The target is NADPH-dependent 7-cyano-7-deazaguanine reductase from Vesicomyosocius okutanii. The site, approached here by a 63-residue minibinder, consists of a β-strand, the loop leading into it and a neighbouring helix.

Target sequence: MSSQPNKNLKVFDNPNIERNFIIQINMPEFTCLCPKTGQPDFATLYLEYIADKVCIELKSLKMYIWSYRSKGEFHEAVTNKILDDLIQISNPRFMRLKAIFNVRGGIYTTIIAEYQQKNWTFKTKIDLQYQG

Starting binder: DEDTRRVIAEFELTDANGEPHTLTLENGVAKSIPKSVLKSPEFRAALREAYGEYAEEILRRAQ

Predicted starting complex, target first:
């Protein structure tokens, strides 16, 4: 019925593949639909990743995220689906997606989904000391 | 692969006494809420109001 969200995601070569640097993208206007009621669900998404071979192209990411306005998905499911689509196209060394959903039924919901490459463990220091 | 993924879900509710409670699931395992609150009618009702049928899956995974 709607297009597959990940079909329009684009990547470009990481110009600094030899370095581990954190890319942070904040998307404060995420909207999807409640699958029970059809009403909008709103969230702020915090995407954080360390690129390997490619970086995610921002205009395509914006359009990809926008496509969820017409999709009915529960909070954990939608957060994991976005993470899965992004890691499929970019295979980052590390990626974290944090979704903070607006209150529903008196409950505040936060979902944090993380991925790291199998050979990426805690040998590479991404710690609080590297905060610019 | 289980070594490459982690998922944390946090659900916060304020009870009738004004005290906040957070259910935290890490990979489906409850980490941070007393079992009595998890089973309370008030918390379960709020979760169902927020999530409908999905609330039952959340509660099942929290056990």
């Amino acid at each position: 019925m709607s297009s597959q969200p990940n079909k329009n995601l684009k990547v470009f070569d990481n110009p600094n593949i030899e370095r581990n640097f954190i890319i942070q993208i904040n998307m404060p206007e995420f909207t999807c639909l409640c699958p029970k009621t059809g009403q909008p669900d709103f969230a702020t998404l915090y995407l954080e990743y360390i690129a390997d071979k490619v970086c995610i192209e921002l205009k395509s990411l914006k359009m990809y995220i926008w496509s969820y306005r017409s999709k009915g998905e529960f909070h954990e499911a939608v957060t994991n689906k976005i993470l899965d689509d992004l890691i499929q196209i970019s295979n980052p060394r590390f990626m974290r997606l944090k979704a903070i959903f607006n209150v529903r039924g008196g409950i505040y919901t936060t979902i944090i989904a993380e991925y790291q490459q199998k050979n990426w463990t805690f040998k590479t220091k991404i710690d609080l000391q590297y905060q610019g | 692969d289980e070594d490459t993924r982690r998922v944390i879900a946090e659900f916060e509710l304020t009870d009738a006494n004004g005290e906040p409670h957070t259910l935290t699931l890490e990979n489906g395992v409850a980490k941070s809420i007393p079992k009595s609150v998890l089973k309370s009618p008030e918390f379960r009702a709020a979760l169902r109001e927020a999530y409908g049928e999905y609330a039952e899956e959340i509660l099942r995974r929290a056990q």

Every structure and effect described here comes from computational prediction, not measurement.

At the start, the binder's first strand, from T4 to E12, pairs backbone to backbone with target Y108 to Q116. Binder F11, L13, A46 and A50 gather around target I107, while binder R5 and R6 form salt bridges with target D84 and E114, respectively. Each candidate adds mutations to the working design, the best binder so far.

Q: Is T4I/F11Y/L47V/Y54M a gain, a loss or a wash?

A: A large predicted loss, so the starting design stays. Binder T4 lay against target Y115, Q116 and K118, binder F11 against target I107 and T109, and binder Y54 hydrogen-bonded to target E76. Binder L47 made little contact. The candidate cannot be placed reliably on the target, and no single mutation can be blamed.

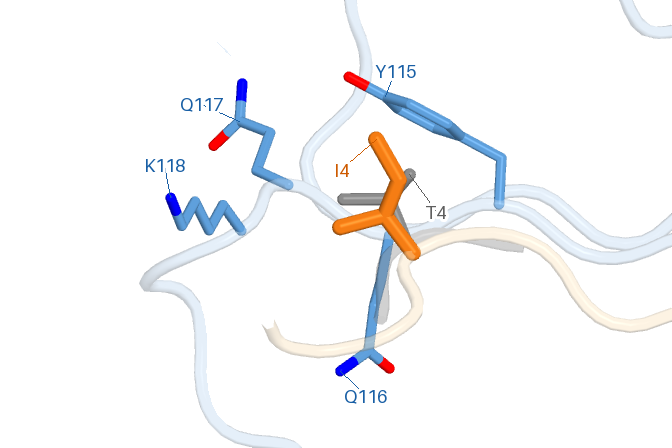
T4I beside target Y115 to K118, with the old side chain gray, the new one orange and target residues blue. Each close-up shows one of several predicted models, with close polar atoms joined by dashes; the text follows the consensus of the predictions, so the two can differ.

Q: Should E49S bind worse than the working design?

A: No, it is predicted to bind about the same, and is not kept. In the binder's second helix, glutamate rested on target G105, whereas the shorter serine only grazes target K36. That glutamate contact seems to contribute little.

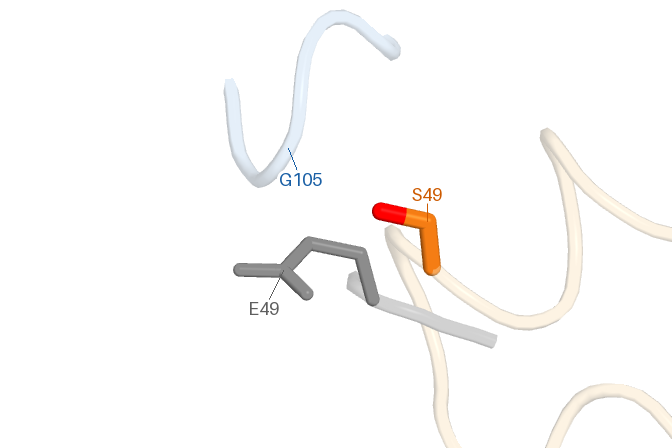
E49S beside target G105.

Q: Should T4Y/R5Y/I8E/Y54Q be avoided?

A: Yes, predicted binding drops sharply, with no dependable pose. The mutations remove the binder arginine that paired with target D84 and the tyrosine that touched target F74 and E76, while adding rings and a negative charge to the pairing strand. Any of these could contribute.

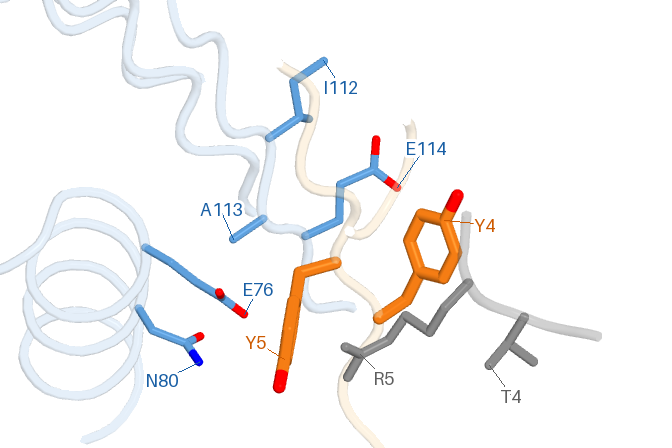
R5Y and T4Y with target E76, N80 and I112 to E114, the old binder overlaid on the new pose.

Q: A quick check on R6F/V7T/E10H/F11H: gain, loss or wash?

A: A slight predicted loss. On the binder strand, F6 gives up the salt bridge to target E114 and meets target Y130, T7 hydrogen-bonds to target N80, and H10 leans on target T110. Binder H11 bonds to target E76 and T109 but leaves target I107. The new polar contacts may not quite repay the lost charge pair and nonpolar packing.

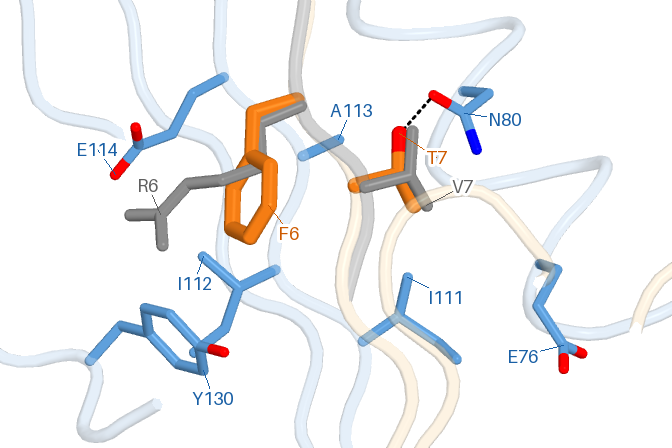
R6F and V7T with target E76, N80, E114 and Y130.

Q: Would T4H be expected to bind less well than the working design?

A: No, about equally well in the model, so threonine stays. Histidine keeps the backbone hydrogen bond to target Q116 and adds one to the backbone of target K118, while binder D1 loses its salt bridge there. Strand pairing uses main-chain atoms, which may explain the tolerance.

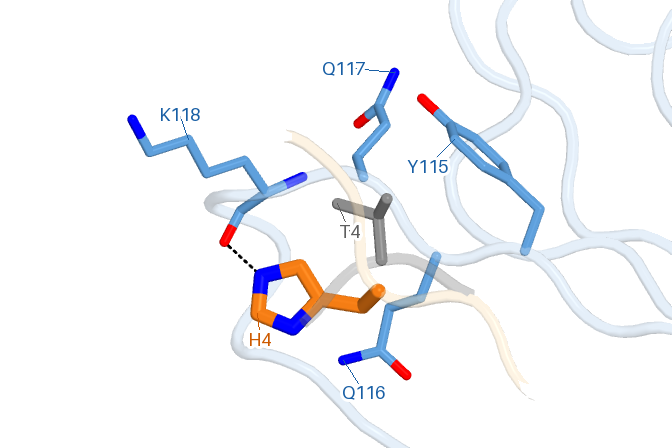
T4H beside target Y115 to K118.

Q: Is A16E/Y51F one to avoid?

A: No, it greatly boosts predicted binding and becomes the working design. Binder Y51 hydrogen-bonded to target H75 and T109; phenylalanine, lacking the hydroxyl, sits against target E76 instead. The second helix now docks differently: binder E49 and A50 make backbone hydrogen bonds at target H75 and E76, and E49 forms a salt bridge with target R104.

This rearrangement plausibly underlies the gain. Binder position 16, in a loop, has no lasting target contact before or after, but the mutations arrive together and neither can take sole credit.

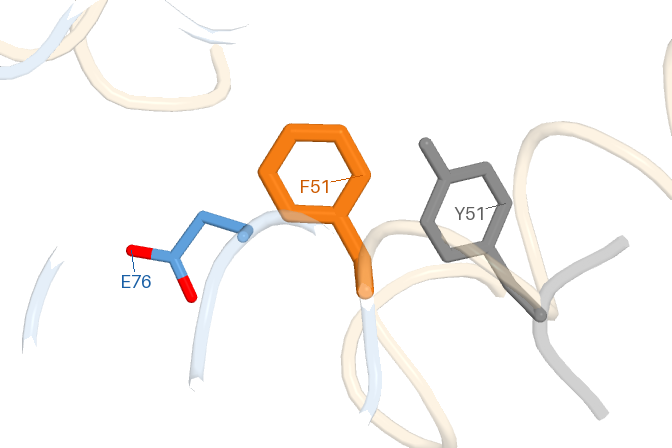
Y51F near target E76, the old binder overlaid on the new pose.

Q: Does A50V bring a gain, a loss or a wash?

A: A predicted wash, so alanine stays. Valine keeps the backbone bond to target E76, loses the one to target H75, and nestles against target H75, T109 and I111. More contact does not automatically make a better design.

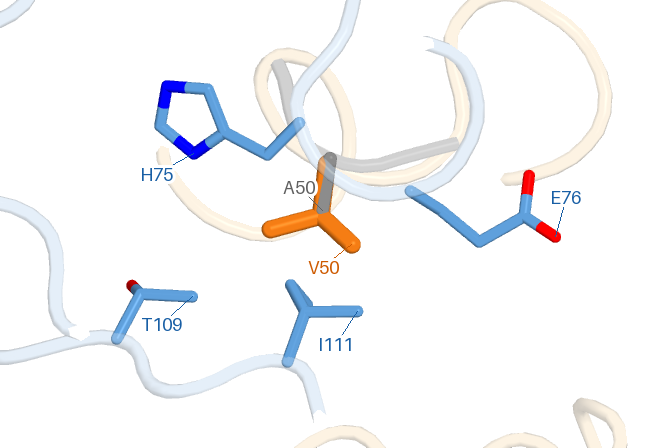
A50V among target H75, E76, T109 and I111.

Q: Should E49A/A50V bind more weakly than the working design?

A: No, computed binding is about level, and nothing is carried forward. Binder A49 retains the backbone bond to target H75 but loses both the attraction to target R104 and the like-charge encounter with target D41, changes that may offset each other. Valine again reaches target T109 and I111.

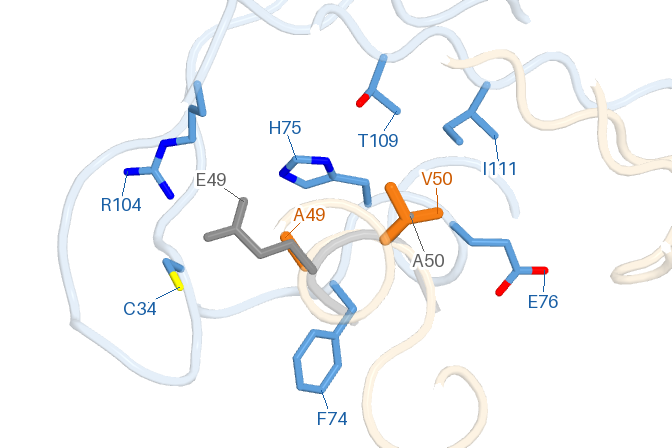
A50V and E49A with target H75, E76, R104, T109 and I111.

Q: Should we steer clear of D1G/R48E/E49A/A50V?

A: Not necessarily; it is predicted to be neutral, and the working design stands. D1G removes a salt bridge to target K118, while R48E, in the second helix, creates one with target K36. Binder A49 and V50 behave as in the previous candidate, and binder D3 takes over from T4 against target Y115. These exchanges appear to balance.

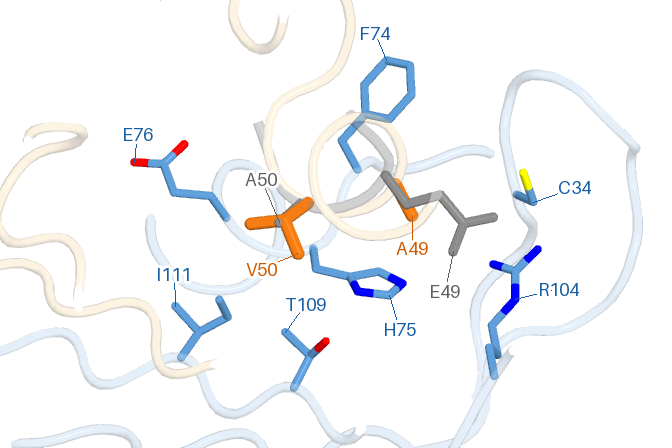
A50V and E49A beside target F74 to E76, R104, T109 and I111.

Q: Gain, loss or wash for D1G/A50V/F51Y/Y54R?

A: A slight predicted gain, making this the working design. Binder Y54, in the third helix, had no stable contact, whereas arginine forms a salt bridge with target E76. Binder V50 fits against target H75, T109 and I111, and G1 gives up the bridge to target K118. The restored binder Y51 stays on target E76 without regaining its original hydrogen bonds, so the newer docking accepts either ring. The added charge pair is a plausible contributor, though it is not tested alone.

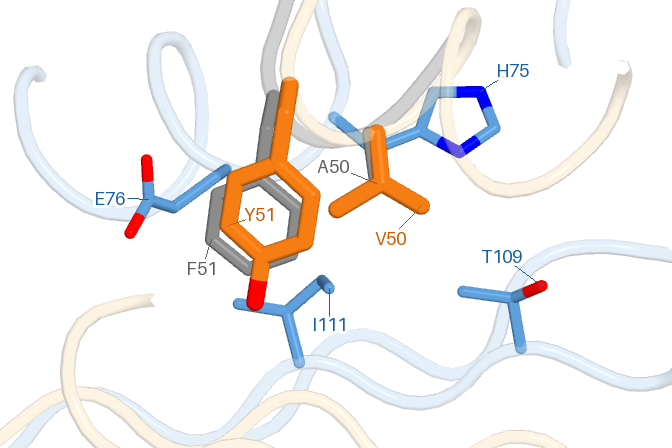
A50V and F51Y with target H75, E76, T109 and I111.

Q: Is R6K/E10R/F43M/E49A likely to bind worse than the working design?

A: No, it is expected to bind similarly, and is not adopted. Binder K6 and A49 lose the salt bridges to target E114 and R104 but keep their backbone bonds. Binder R10 adds packing on target T110, and M43, in the second helix, settles onto target I107, which phenylalanine only brushed. Opposing effects could be hidden in this result.

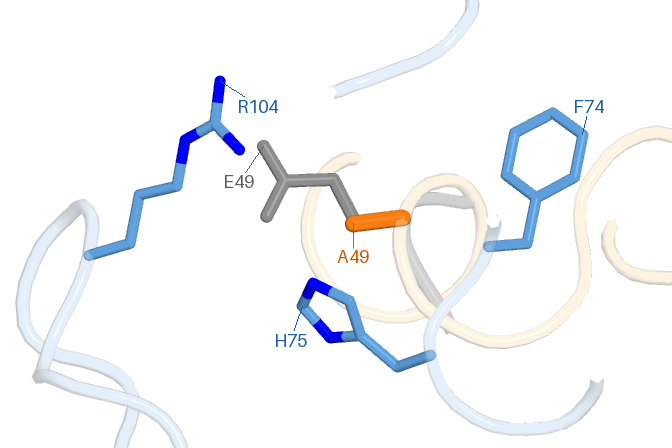
E49A beside target F74, H75 and R104.

Q: Should G1D/L13I be avoided?

A: Not necessarily; modelled binding hardly moves, and the working design stays. Binder D1 only skims target K118, as glycine did. At the end of the binder strand, isoleucine covers target I107 as leucine did, suggesting that either nonpolar shape serves.

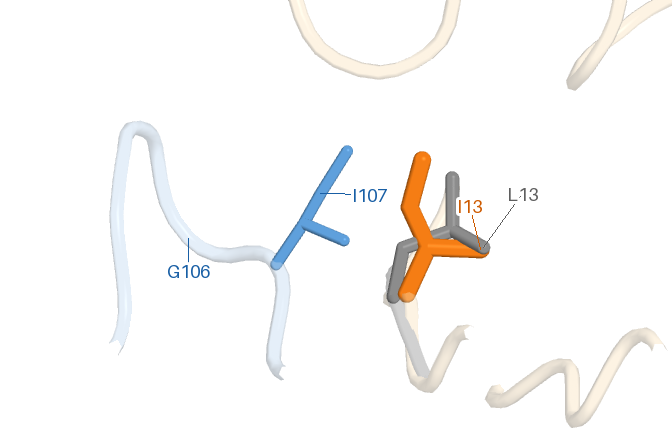
L13I beside target G106 and I107.

Q: A quick check on I8E/E10T/Y51F/G52E: gain, loss or wash?

A: A predicted loss. Binder E8 and T10 still pair with target I112 and T110, F51 remains on target E76, and the loop residue E52 now meets target F74. Elsewhere, binder V7 leaves target N80 and binder V50 loses its backbone bond to target H75. Glutamate favors strands less than isoleucine does, which might matter at position 8, but the contacts reveal no clear cause.

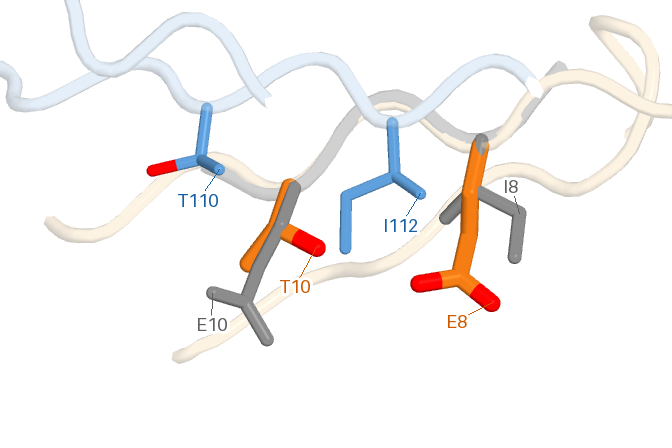
I8E and E10T opposite target T110 and I112.

Q: Should I8L/L13I/E49A/V50A bind worse than the working design?

A: Yes, its predicted binding is weaker, and it is set aside. Binder L8 and I13 preserve the old contacts, but A49 loses target R104, A50 no longer reaches target T109 and I111, and V7 leaves target E76 and N80. Alanines at binder positions 49 and 50 were tolerated separately, so the cost may lie in combining them, or in losing the strand-favoring, β-branched I8.

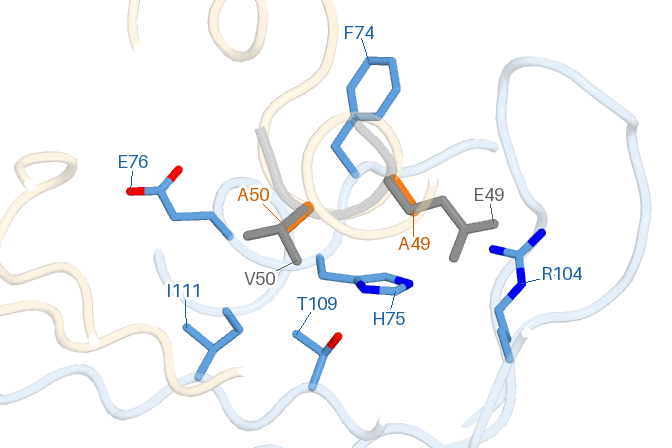
V50A and E49A with target H75, E76, R104, T109 and I111.

Q: Is R6T/Y51F one to avoid?

A: Not necessarily; the prediction is neutral, so neither mutation is kept. Binder T6 holds the backbone bond to target E114 without the salt bridge, and F51 rests on target E76 as tyrosine did. Neither that bridge nor the hydroxyl seems essential in this arrangement.

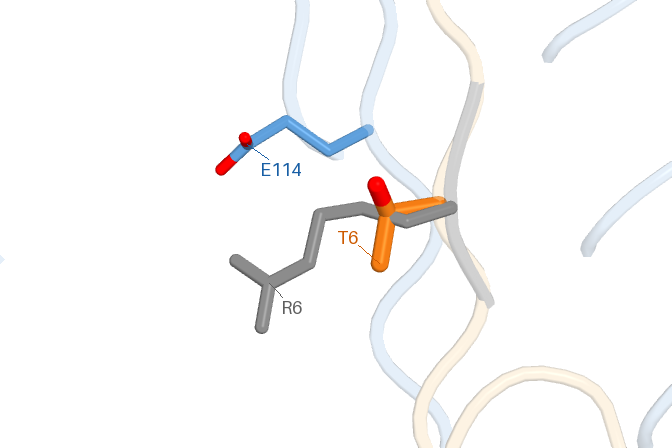
R6T opposite target E114.

Q: Is E10R a gain, a loss or a wash?

A: A predicted gain, and it becomes the working design. Arginine keeps glutamate's backbone bond to target T110 and adds no new contact, while binder V7 leaves target N80 and binder V50 loses its backbone bond to target H75. The contacts do not explain the improvement. Longer-range electrostatics or better strand propensity might, with the benefit perhaps masked by the accompanying mutations when E10R appeared earlier.

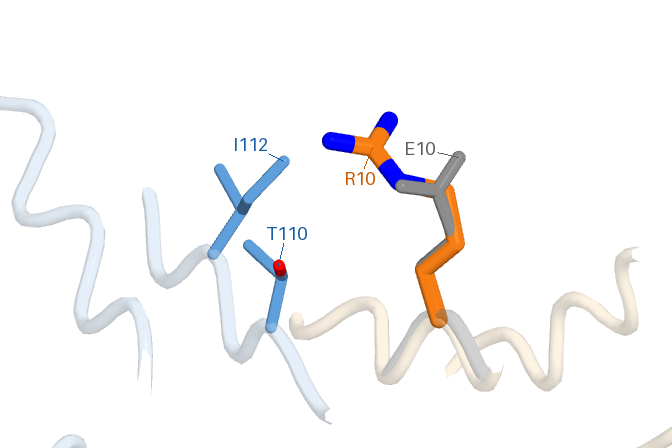
E10R near target T110 and I112.

The best design overall carries D1G/E10R/A16E/A50V/Y54R and is predicted to bind far better than the start, with a confidently modelled interface.

Final binder: GEDTRRVIARFELTDENGEPHTLTLENGVAKSIPKSVLKSPEFRAALREVYGERAEEILRRAQ

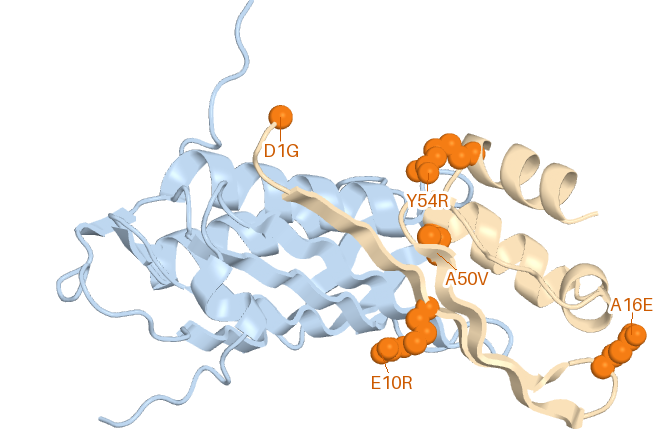
The whole final complex, with the target pale blue, the binder pale orange and side chains that differ from the start as orange spheres.

The predictions favor a binder that extends the target's sheet, with binder positions 4, 6, 8, 10 and 12 pairing along target Y108 to Q116. Binder positions 4 and 6 accept some other polar side chains, while arginine outperforms glutamate at 10. Isoleucine is the safest choice at 8, since every candidate replacing it fares worse, though always alongside other mutations. Nonpolar side chains at binder 11, 13 and 46 cover target I107, and binder R5 pairs with target D84.

They also favor a second helix docked through the backbone of binder 49 and 50 at target H75 and E76. That arrangement suits alanine or valine at binder 50, phenylalanine or tyrosine at 51, and possibly arginine at 54 to meet target E76. The changes to avoid, on these predictions, are combinations that disturb the strand's nonpolar residues while also stripping contacts from the helices. Individual salt bridges to target K118, E114 and R104 appear more expendable.